The surface we are looking at belongs to a DUF302 domain-containing protein from Bilophila. Our binder, an antibody Fv, covers a patch of helices and adjoining loops, where acidic side chains sit among leucines, histidines and exposed backbone. The structures and binding effects may be plausible, but all are computed rather than measured.

Here is the target: MHTTEGLVSKPCAGSVETVWNRLLETLKILNVPLFATVDHAANARAAGLFMPETRVAFFGKPAVGTHLMLERPEVALELPLRIVISEVPGEGTMLFMPDILWLAHRYGIDPQLDSLRKTLGFMALVSDKVCGD

And here is the starting antibody: VH: QVQLVQSGAEVKKPGSSVKVSCKASGGTLSKYIVSWVRQAPGQGLEYLGYISQRAQEIRYNQKFKGRVTITADKSTSTAYMELSSLRSEDTAVYYCARNNRKPNIPSALAYWGQGTMVTVSS VL: DVVMTQSPLSLPVTLGQPASISCRSSQSLKLYSPYEWLYWFQQRPGQSPRRLIYKVSNRDSGVPDRFSGSGSGTDFTLKISRVEAEDVGVYYCMQNLFPPKTFGQGTKLEIK

The predicted pose of the binder on its target:
């Protein structure tokens, strides 16, 4: 498996449906606004095509994201944050999310800036709850 | 080309406070993260905290237990660090430093001021 | 706080010979990505610190190629292939991954 720059990948036990529901429940328990979802496999079927189950959740807290965009306006291209839950042939169910430290590098942001640190910790917490042991 | 110019040396008594200034020559500081680092005589470097006017964020190293206050004045393009309840172990050179905003290059502590000697003695 | 431990603390070197400085962190600086936020600073006598190396091995602008950094995880090294008189000073490693930023104790490089 190739390591992709700017990407965090984690294997998750269970079906896409099971892991997806755990993600949604995690966001609800943490009182985090869910802005949008995308069901890529459903969209593919609507176009007469097939792909493995792949779902994207877009979420975030404006109180944190606003500080990042004030520091570096171009970061708005990367927000709101998202997590992908995907069935990957040969790998099972995978979680994909942005590498927050890569974002810091890419946009010239000090990784110890409070808003970036909160973002990093929050995404780690969510991914661990969704795909941890 | 930006130079960071700090206020002059100070001699203080224990229990008092000191406020050190840091100003960008020929430019503005409000676009940058300004950090403060100190160095006791013959000792290493110690991080105090930062201010980002753009991100509206100020953070301190908890080691100083609320004795350090970092501020900035946008109208004069000057950042300040104030250390209160001074002790002899606070004798040090205090540096300001600012980040580099270029993408794909690490931001932190890219450009340093000349340092300000603060001596705490009775 | 992440503790950065440098060795040696004093490094006398003959002009033209190599020098090597070790830095060890109390926690791994390697997370999910290959980015390790480990920096090296040089402080010449009577001067402010100067950033020398960023992210383990990348030289800052204007830094001679005789300086190189390496390492991963908890163990990092700064090497000077041929020490010159202008290299005299104190060298600090710093980690910038876990707040607060923390520096090593410094390694004083001297020409013997």
């Amino acid at each position: 498996m190739h390591t992709t720059e700017g990407l965090v990948s984690k294997p998750c036990a269970g079906s896409v449906e099971t892991v997806w529901n755990r993600l949604l429940e995690t966001l609800k328990i943490l009182n985090v606004p869910l802005f949008a979802t995308v069901d890529h496999a459903a969209n593919a079927r609507a176009a007469g095509l097939f792909m493995p189950e792949t779902r994207v959740a877009f979420f975030g807290k404006p109180a944190v994201g606003t500080h990042l965009m004030l520091e570096r306006p171009e970061v708005a291209l990367e927000l709101p944050l998202r997590i992908v839950i995907s069935e990957v042939p040969g790998e099972g169910t995978m979680l994909f999310m942005p590498d927050i430290l890569w974002l810091a590098h890419r946009y010239g942001i000090d990784p110890q800036l409070d808003s970036l640190r909160k973002t990093l910790g929050f995404m780690a917490l969510v991914s661990d709850k969704v795909c941890g042991d | 080309q930006v130079q960071l110019v700090q206020s002059g040396a100070e001699v203080k008594k224990p229990g008092s406070s000191v406020k050190v200034s840091c100003k960008a020559s020929g430019g503005t500081l409000s676009k940058y993260i300004v950090s403060w680092v100190r160095q006791a005589p013959g000792q290493g470097l110690e991080y105090l905290g930062y201010i980002s006017q753009r991100a509206q964020e100020i953070r301190y190293n908890q080691k100083f237990k609320g004795r350090v206050t970092i501020t900035a004045d946008k109208s004069t393009s000057t950042a300040y660090m104030e250390l209160s309840s001074l002790r002899s172990e606070d004798t040090a050179v205090y540096y300001c430093a600012r980040n580099n905003r270029k993408p794909n290059i690490p931001s932190a502590l890219a450009y340093w001021g000349q340092g300000t000697m603060v001596t705490v003695s009775s | 706080d992440v503790v950065m431990t440098q060795s040696p603390l004093s490094l006398p070197v003959t002009l033209g010979q190599p020098a090597s400085i070790s830095c060890r962190s109390s926690q791994s600086l390697k997370l999910y990505s290959p980015y390790e936020w480990l920096y090296w600073f040089q402080q010449r006598p009577g001067q402010s610190p100067r950033r020398l190396i960023y992210k383990v091995s990348n030289r800052d602008s204007g830094v001679p190629d005789r300086f190189s950094g390496s390492g991963s995880g908890t163990d990092f090294t700064l090497k000077i292939s041929r020490v010159e008189a202008e290299d005299v000073g104190v060298y600090y490693c710093m980690q910038n991954l876990f707040p607060p930023k923390t520096f090593g104790q410094g390694t004083k490089l001297e020409i013997k």

Heavy-chain residues carry the prefix H:, light-chain residues carry L:, and target residues have no prefix. Numbering runs sequentially along each chain, without an antibody scheme. Each mutant is built on and compared with the best design so far, which we call the template.

## Mutant 1: H:Gln56

When we swap H: glutamine 56 to arginine, predicted binding stays about where it is. The glutamine, in CDR-H2, rests against the target's Leu70, and so does the arginine, probably because either stalk can cover a leucine. Elsewhere, H:Asn104 loses its backbone hydrogen bond with His105, and L:Tyr32 leaves Val8. We keep the starting template.

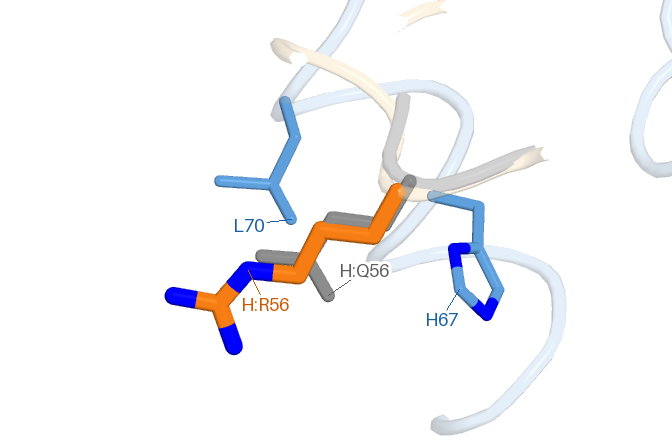
H: glutamine 56 to arginine beside His67 and Leu70, with the old side chain gray, the new one orange and the target's residues blue. Dashes in these pictures mark polar contacts in a single prediction; only those that persist from model to model count as bonds in the text.

## Mutant 2: L:Asn96

We change L: asparagine 96 to arginine, and what follows is impaired binding in the model. From CDR-L3, the asparagine hydrogen-bonds to Asp110 and Gln112 and lies against Pro111. With arginine, the complex cannot be placed reliably. A positive charge near Asp110 sounds attractive, but this bulky side chain may not fit.

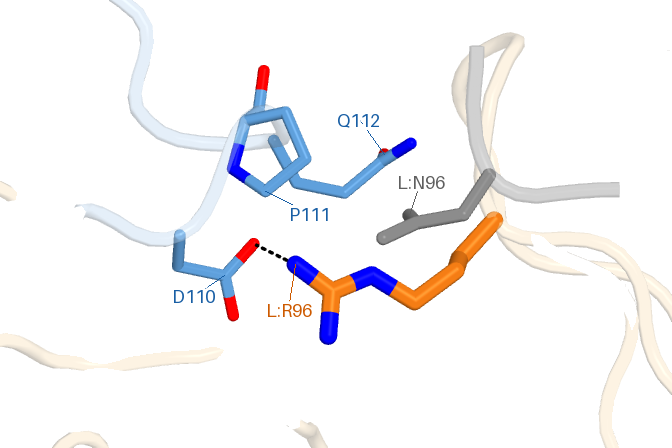
L: asparagine 96 to arginine, with the target's Asp110, Pro111 and Gln112.

## Mutant 3: H:Tyr50 and H:Lys102

Once we introduce H: tyrosine 50 to lysine and H: lysine 102 to histidine, the antibody becomes a weaker predicted binder. The tyrosine covers Leu113 and hydrogen-bonds to the backbone of Asp114, while H:Lys102 only grazes Gly108. Losing the tyrosine seems the likelier cause, but the swaps come together and leave no dependable structure to inspect.

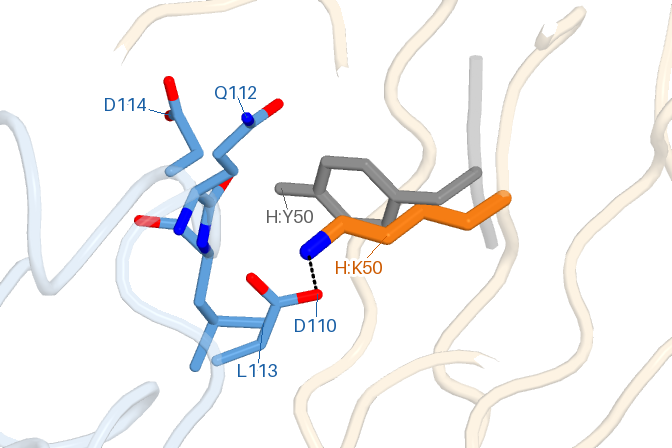
H: tyrosine 50 to lysine, with the target's Asp110, Gln112, Leu113 and Asp114.

## Mutant 4: H:Ser52

What happens with H: serine 52 to asparagine is that predicted binding goes down. This small CDR-H2 residue hydrogen-bonds to Glu71. Asparagine can donate such a bond too, so its extra size may be the trouble, though the mutant's placement is too uncertain to tell.

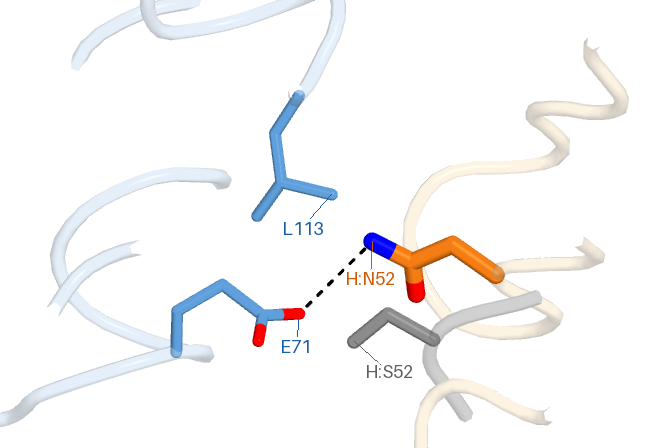
H: serine 52 to asparagine, near the target's Glu71 and Leu113.

## Mutant 5: H:Ser107 and L:Asn96

Now we change H: serine 107 to glycine and L: asparagine 96 to glutamine, with essentially no net effect on computed binding. Glycine gives up the serine's hydrogen bond to the Gly108 backbone, and H:Asn104 lets go of His105. Glutamine still bonds to Asp110, touches Pro111 and reaches Gln112 through its own backbone. A longer amide appears acceptable, at least in this pairing. The template stays.

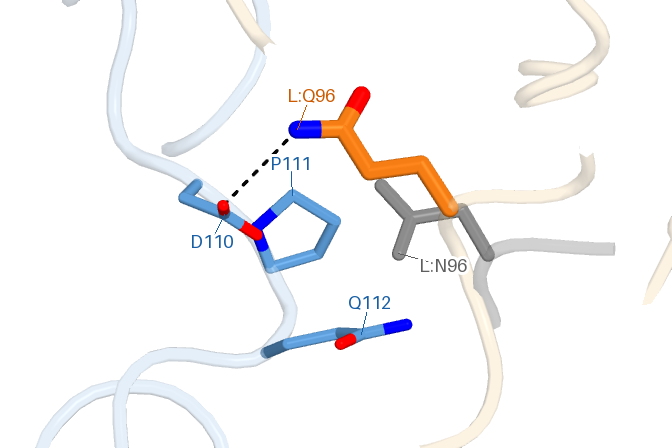
L: asparagine 96 to glutamine, with the target's Asp110, Pro111 and Gln112.

## Mutant 6: H:Ser107

Once H: serine 107 to aspartate goes in, we have a tighter predicted binder. The serine's bond to Gly108 disappears, and the aspartate finds no lasting partner on the target. Also in CDR-H3, H:Arg101 loses hydrogen bonds with Glu71 and Arg72, and H:Asn104 loses its bond with His105. These contacts do not explain the gain. This mutant becomes our template.

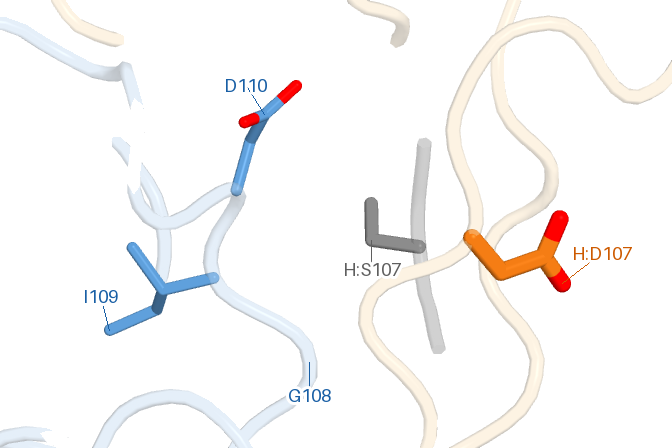
H: serine 107 to aspartate, near the target's Gly108, Ile109 and Asp110.

## Mutant 7: H:Glu57 and L:Trp37

With H: glutamate 57 to tyrosine and L: tryptophan 37 to leucine, predicted binding goes down sharply. The glutamate lies against His67, Leu113 and Asp114, hydrogen-bonding to the backbone of Asp114 and Ser115 and to the Ser115 hydroxyl. The tryptophan spans Leu101, Ala104, His105 and Pro111. We get no trustworthy picture of the mutant, but tyrosine is unlikely to reproduce that polar network, and leucine offers less surface. Either could account for the fall.

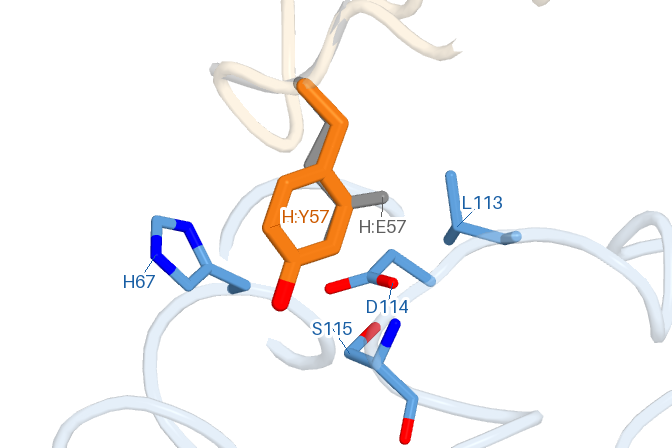
H: glutamate 57 to tyrosine, with the target's His67, Leu113, Asp114 and Ser115.

## Mutant 8: L:Phe98

We swap L: phenylalanine 98 to histidine, and little follows for modelled binding. The phenylalanine bonds to Gln112 through its backbone, whereas the histidine only brushes that residue. Meanwhile H:Arg101 regains its bond to Arg72, and H:Asp107 meets Gly108, close to the like-charged Glu71. The phenyl ring itself probably contributes little. We leave the template alone.

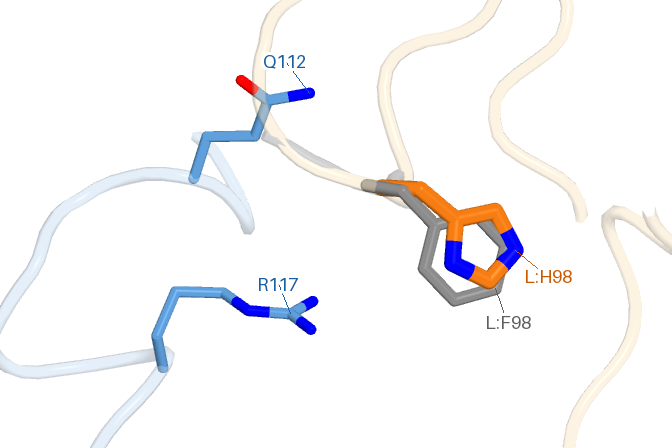
L: phenylalanine 98 to histidine, near the target's Gln112 and Arg117.

## Mutant 9: H:Asn104

Once we introduce H: asparagine 104 to glycine, the antibody is predicted to be neither appreciably tighter nor weaker. The template's asparagine has no consistent target contact, while glycine makes a backbone-to-backbone hydrogen bond with Arg106. H:Arg101 recovers its bond to the Glu71 backbone, and L:Tyr35 stops resting on Glu5. These changes may cancel, and the swap is not kept.

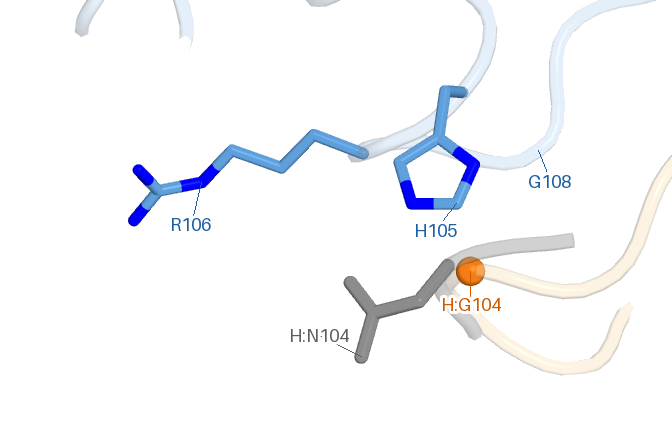
H: asparagine 104 to glycine, with the target's His105, Arg106 and Gly108.

## Mutant 10: H:Arg59

What happens with H: arginine 59 to asparagine is that computed binding roughly stays put. A salt bridge with Asp114 becomes a hydrogen bond to the same residue. Elsewhere, bonds form to Glu71 and Gln112, and L:Tyr35 loses its bond to Glu5. A neutral polar partner seems enough for Asp114, but our template retains arginine.

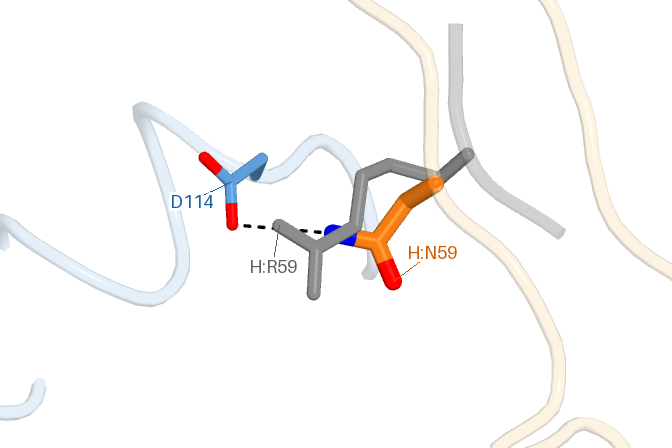
H: arginine 59 to asparagine, beside the target's Asp114.

## Mutant 11: H:Arg54

We change H: arginine 54 to lysine, with no real net effect expected on binding. Arginine hydrogen-bonds to the backbone of Leu70. Lysine bonds to that of Glu71 and lies along both residues. This helix apparently accepts either long, basic donor, and the template is unchanged.

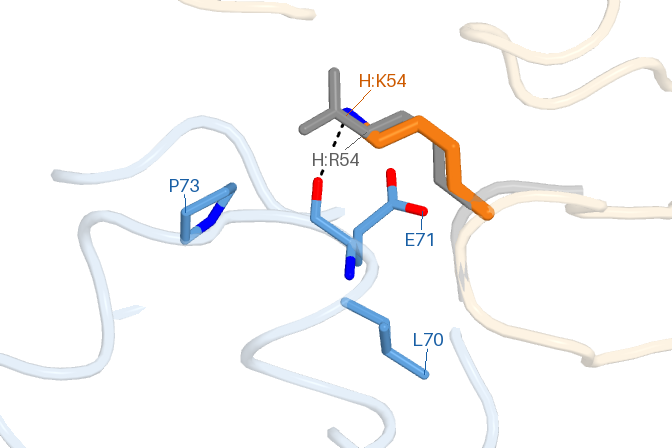
H: arginine 54 to lysine, with the target's Leu70, Glu71 and Pro73.

## Mutant 12: L:Tyr35 and L:Asn96

Once L: tyrosine 35 to lysine and L: asparagine 96 to methionine go in, we have a much weaker predicted binder. The CDR-L1 tyrosine bonds to Glu5 and nestles against Trp102 and His105, whereas lysine holds on to none of them. Methionine still lies against Asp110 and Pro111 and bonds to Gln112 through its backbone, but lacks the asparagine's amide hydrogen bonds. Both losses could matter, and a new contact between L:Pro34 and Trp102 evidently falls short of compensating.

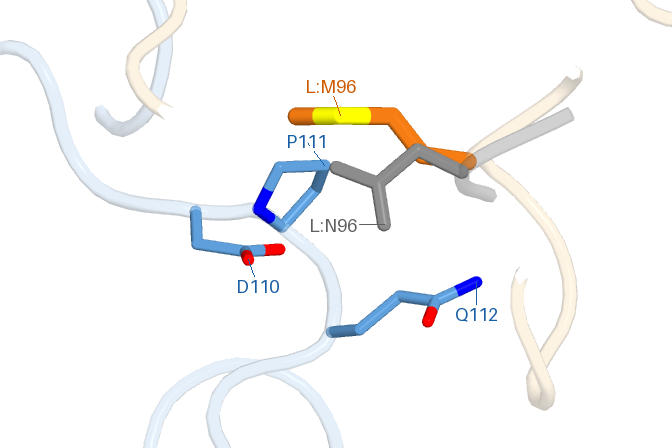
L: asparagine 96 to methionine, with the target's Asp110, Pro111 and Gln112.

## Mutant 13: H:Glu57 and H:Pro106

With H: glutamate 57 to isoleucine and H: proline 106 to phenylalanine, predicted binding drops a long way. Isoleucine cannot supply the glutamate's side-chain hydrogen bonds to Asp114 and Ser115. The proline sits against Gly108, where a large ring might crowd the target or reshape CDR-H3. No convincing bound arrangement emerges, and we cannot separate the two effects.

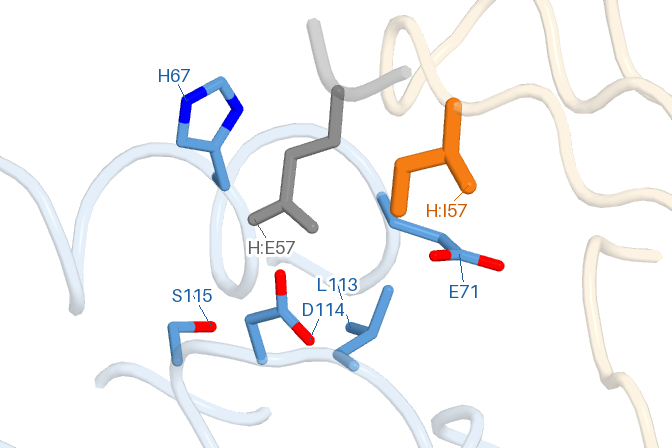
H: glutamate 57 to isoleucine, with the target's His67, Glu71, Leu113, Asp114 and Ser115.

## Mutant 14: H:Arg59 and L:Tyr32

We swap H: arginine 59 to lysine and L: tyrosine 32 to asparagine, and what follows is enhanced binding in the model. Lysine preserves the salt bridge with Asp114. The light-chain position trades a glancing contact with Asp99 for another with Thr3. Nearby, L:Tyr35 leaves Glu5 and hydrogen-bonds to the backbone of Leu101 and Trp102, while L:Ser33 comes off Leu101. That resettling of CDR-L1 may help, though neither swap can take the credit alone. Both join the template.

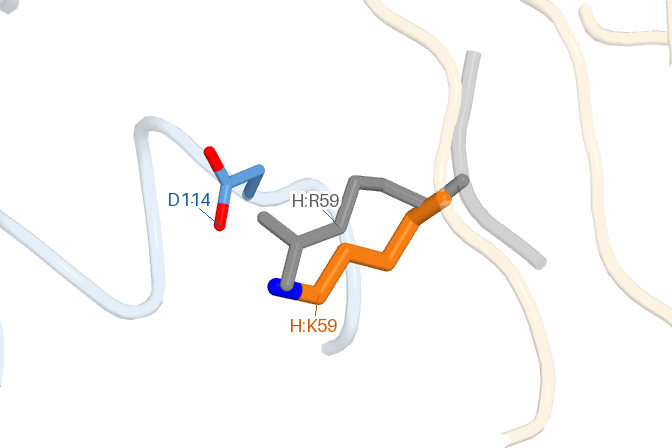
H: arginine 59 to lysine, beside the target's Asp114.

## Mutant 15: H:Ile33

Once we introduce H: isoleucine 33 to tyrosine, the antibody becomes a tighter predicted binder. From CDR-H1, the isoleucine touches Glu71. The tyrosine instead lies against Asp110 and Leu113, and L:Asn96 loses some packing with Gln112. The larger ring plausibly covers this target loop better, and we carry it forward.

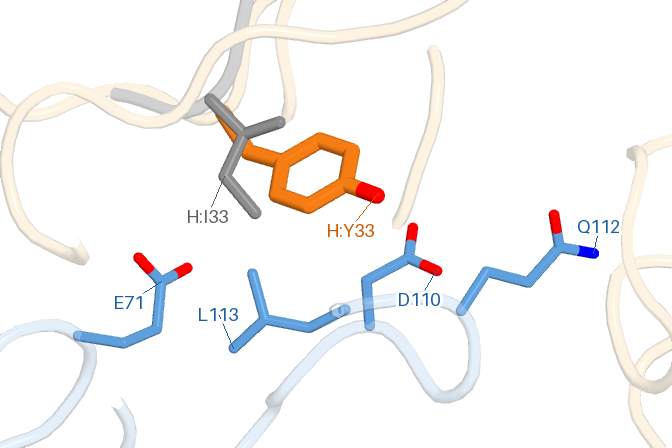
H: isoleucine 33 to tyrosine, with the target's Glu71, Asp110, Gln112 and Leu113.

## The design and its target

Our best design combines H: serine 107 to aspartate, H: arginine 59 to lysine, L: tyrosine 32 to asparagine and H: isoleucine 33 to tyrosine. Its interface is modelled with confidence, and its predicted binding is far better than at the start.

Here is its sequence: VH: QVQLVQSGAEVKKPGSSVKVSCKASGGTLSKYYVSWVRQAPGQGLEYLGYISQRAQEIKYNQKFKGRVTITADKSTSTAYMELSSLRSEDTAVYYCARNNRKPNIPDALAYWGQGTMVTVSS VL: DVVMTQSPLSLPVTLGQPASISCRSSQSLKLNSPYEWLYWFQQRPGQSPRRLIYKVSNRDSGVPDRFSGSGSGTDFTLKISRVEAEDVGVYYCMQNLFPPKTFGQGTKLEIK

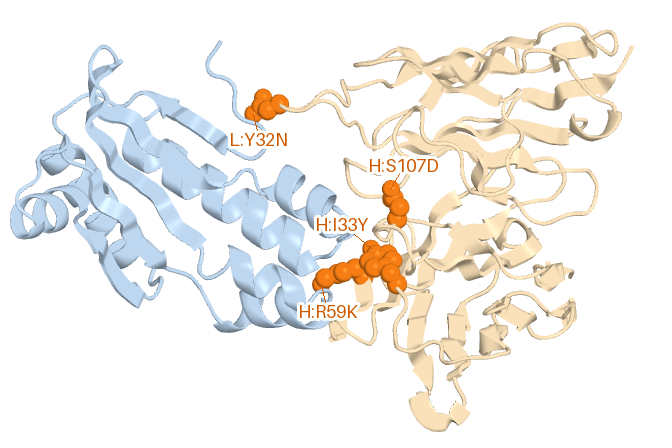
The whole final complex, with the target pale blue, the binder pale orange and the side chains that differ from the start as orange spheres.

So what does this target want? The predictions favor a close grip on the stretch from Asp110 to Ser115. That means tyrosines at H:33 and H:50 over Leu113, an amide at L:96, and a hydrogen-bond donor at H:59 for Asp114, with lysine in the best design. L:Lys101, never varied, pairs with Asp110. Small, polar H:Ser52 serves Glu71, and aspartate is favored at H:107 for reasons that remain unclear.

The predictions also favor keeping H:Glu57, despite the like charge of Asp114, and the aromatic L:Tyr35 and L:Trp37 against the helix around His105, although that evidence comes from paired swaps. H:54, H:56, H:104 and L:98 tolerate the alternatives tried. What the models discourage is arginine at L:96, asparagine at H:52, and combinations that strip away the central aromatic contacts or the hydrogen bonds to the target's backbone.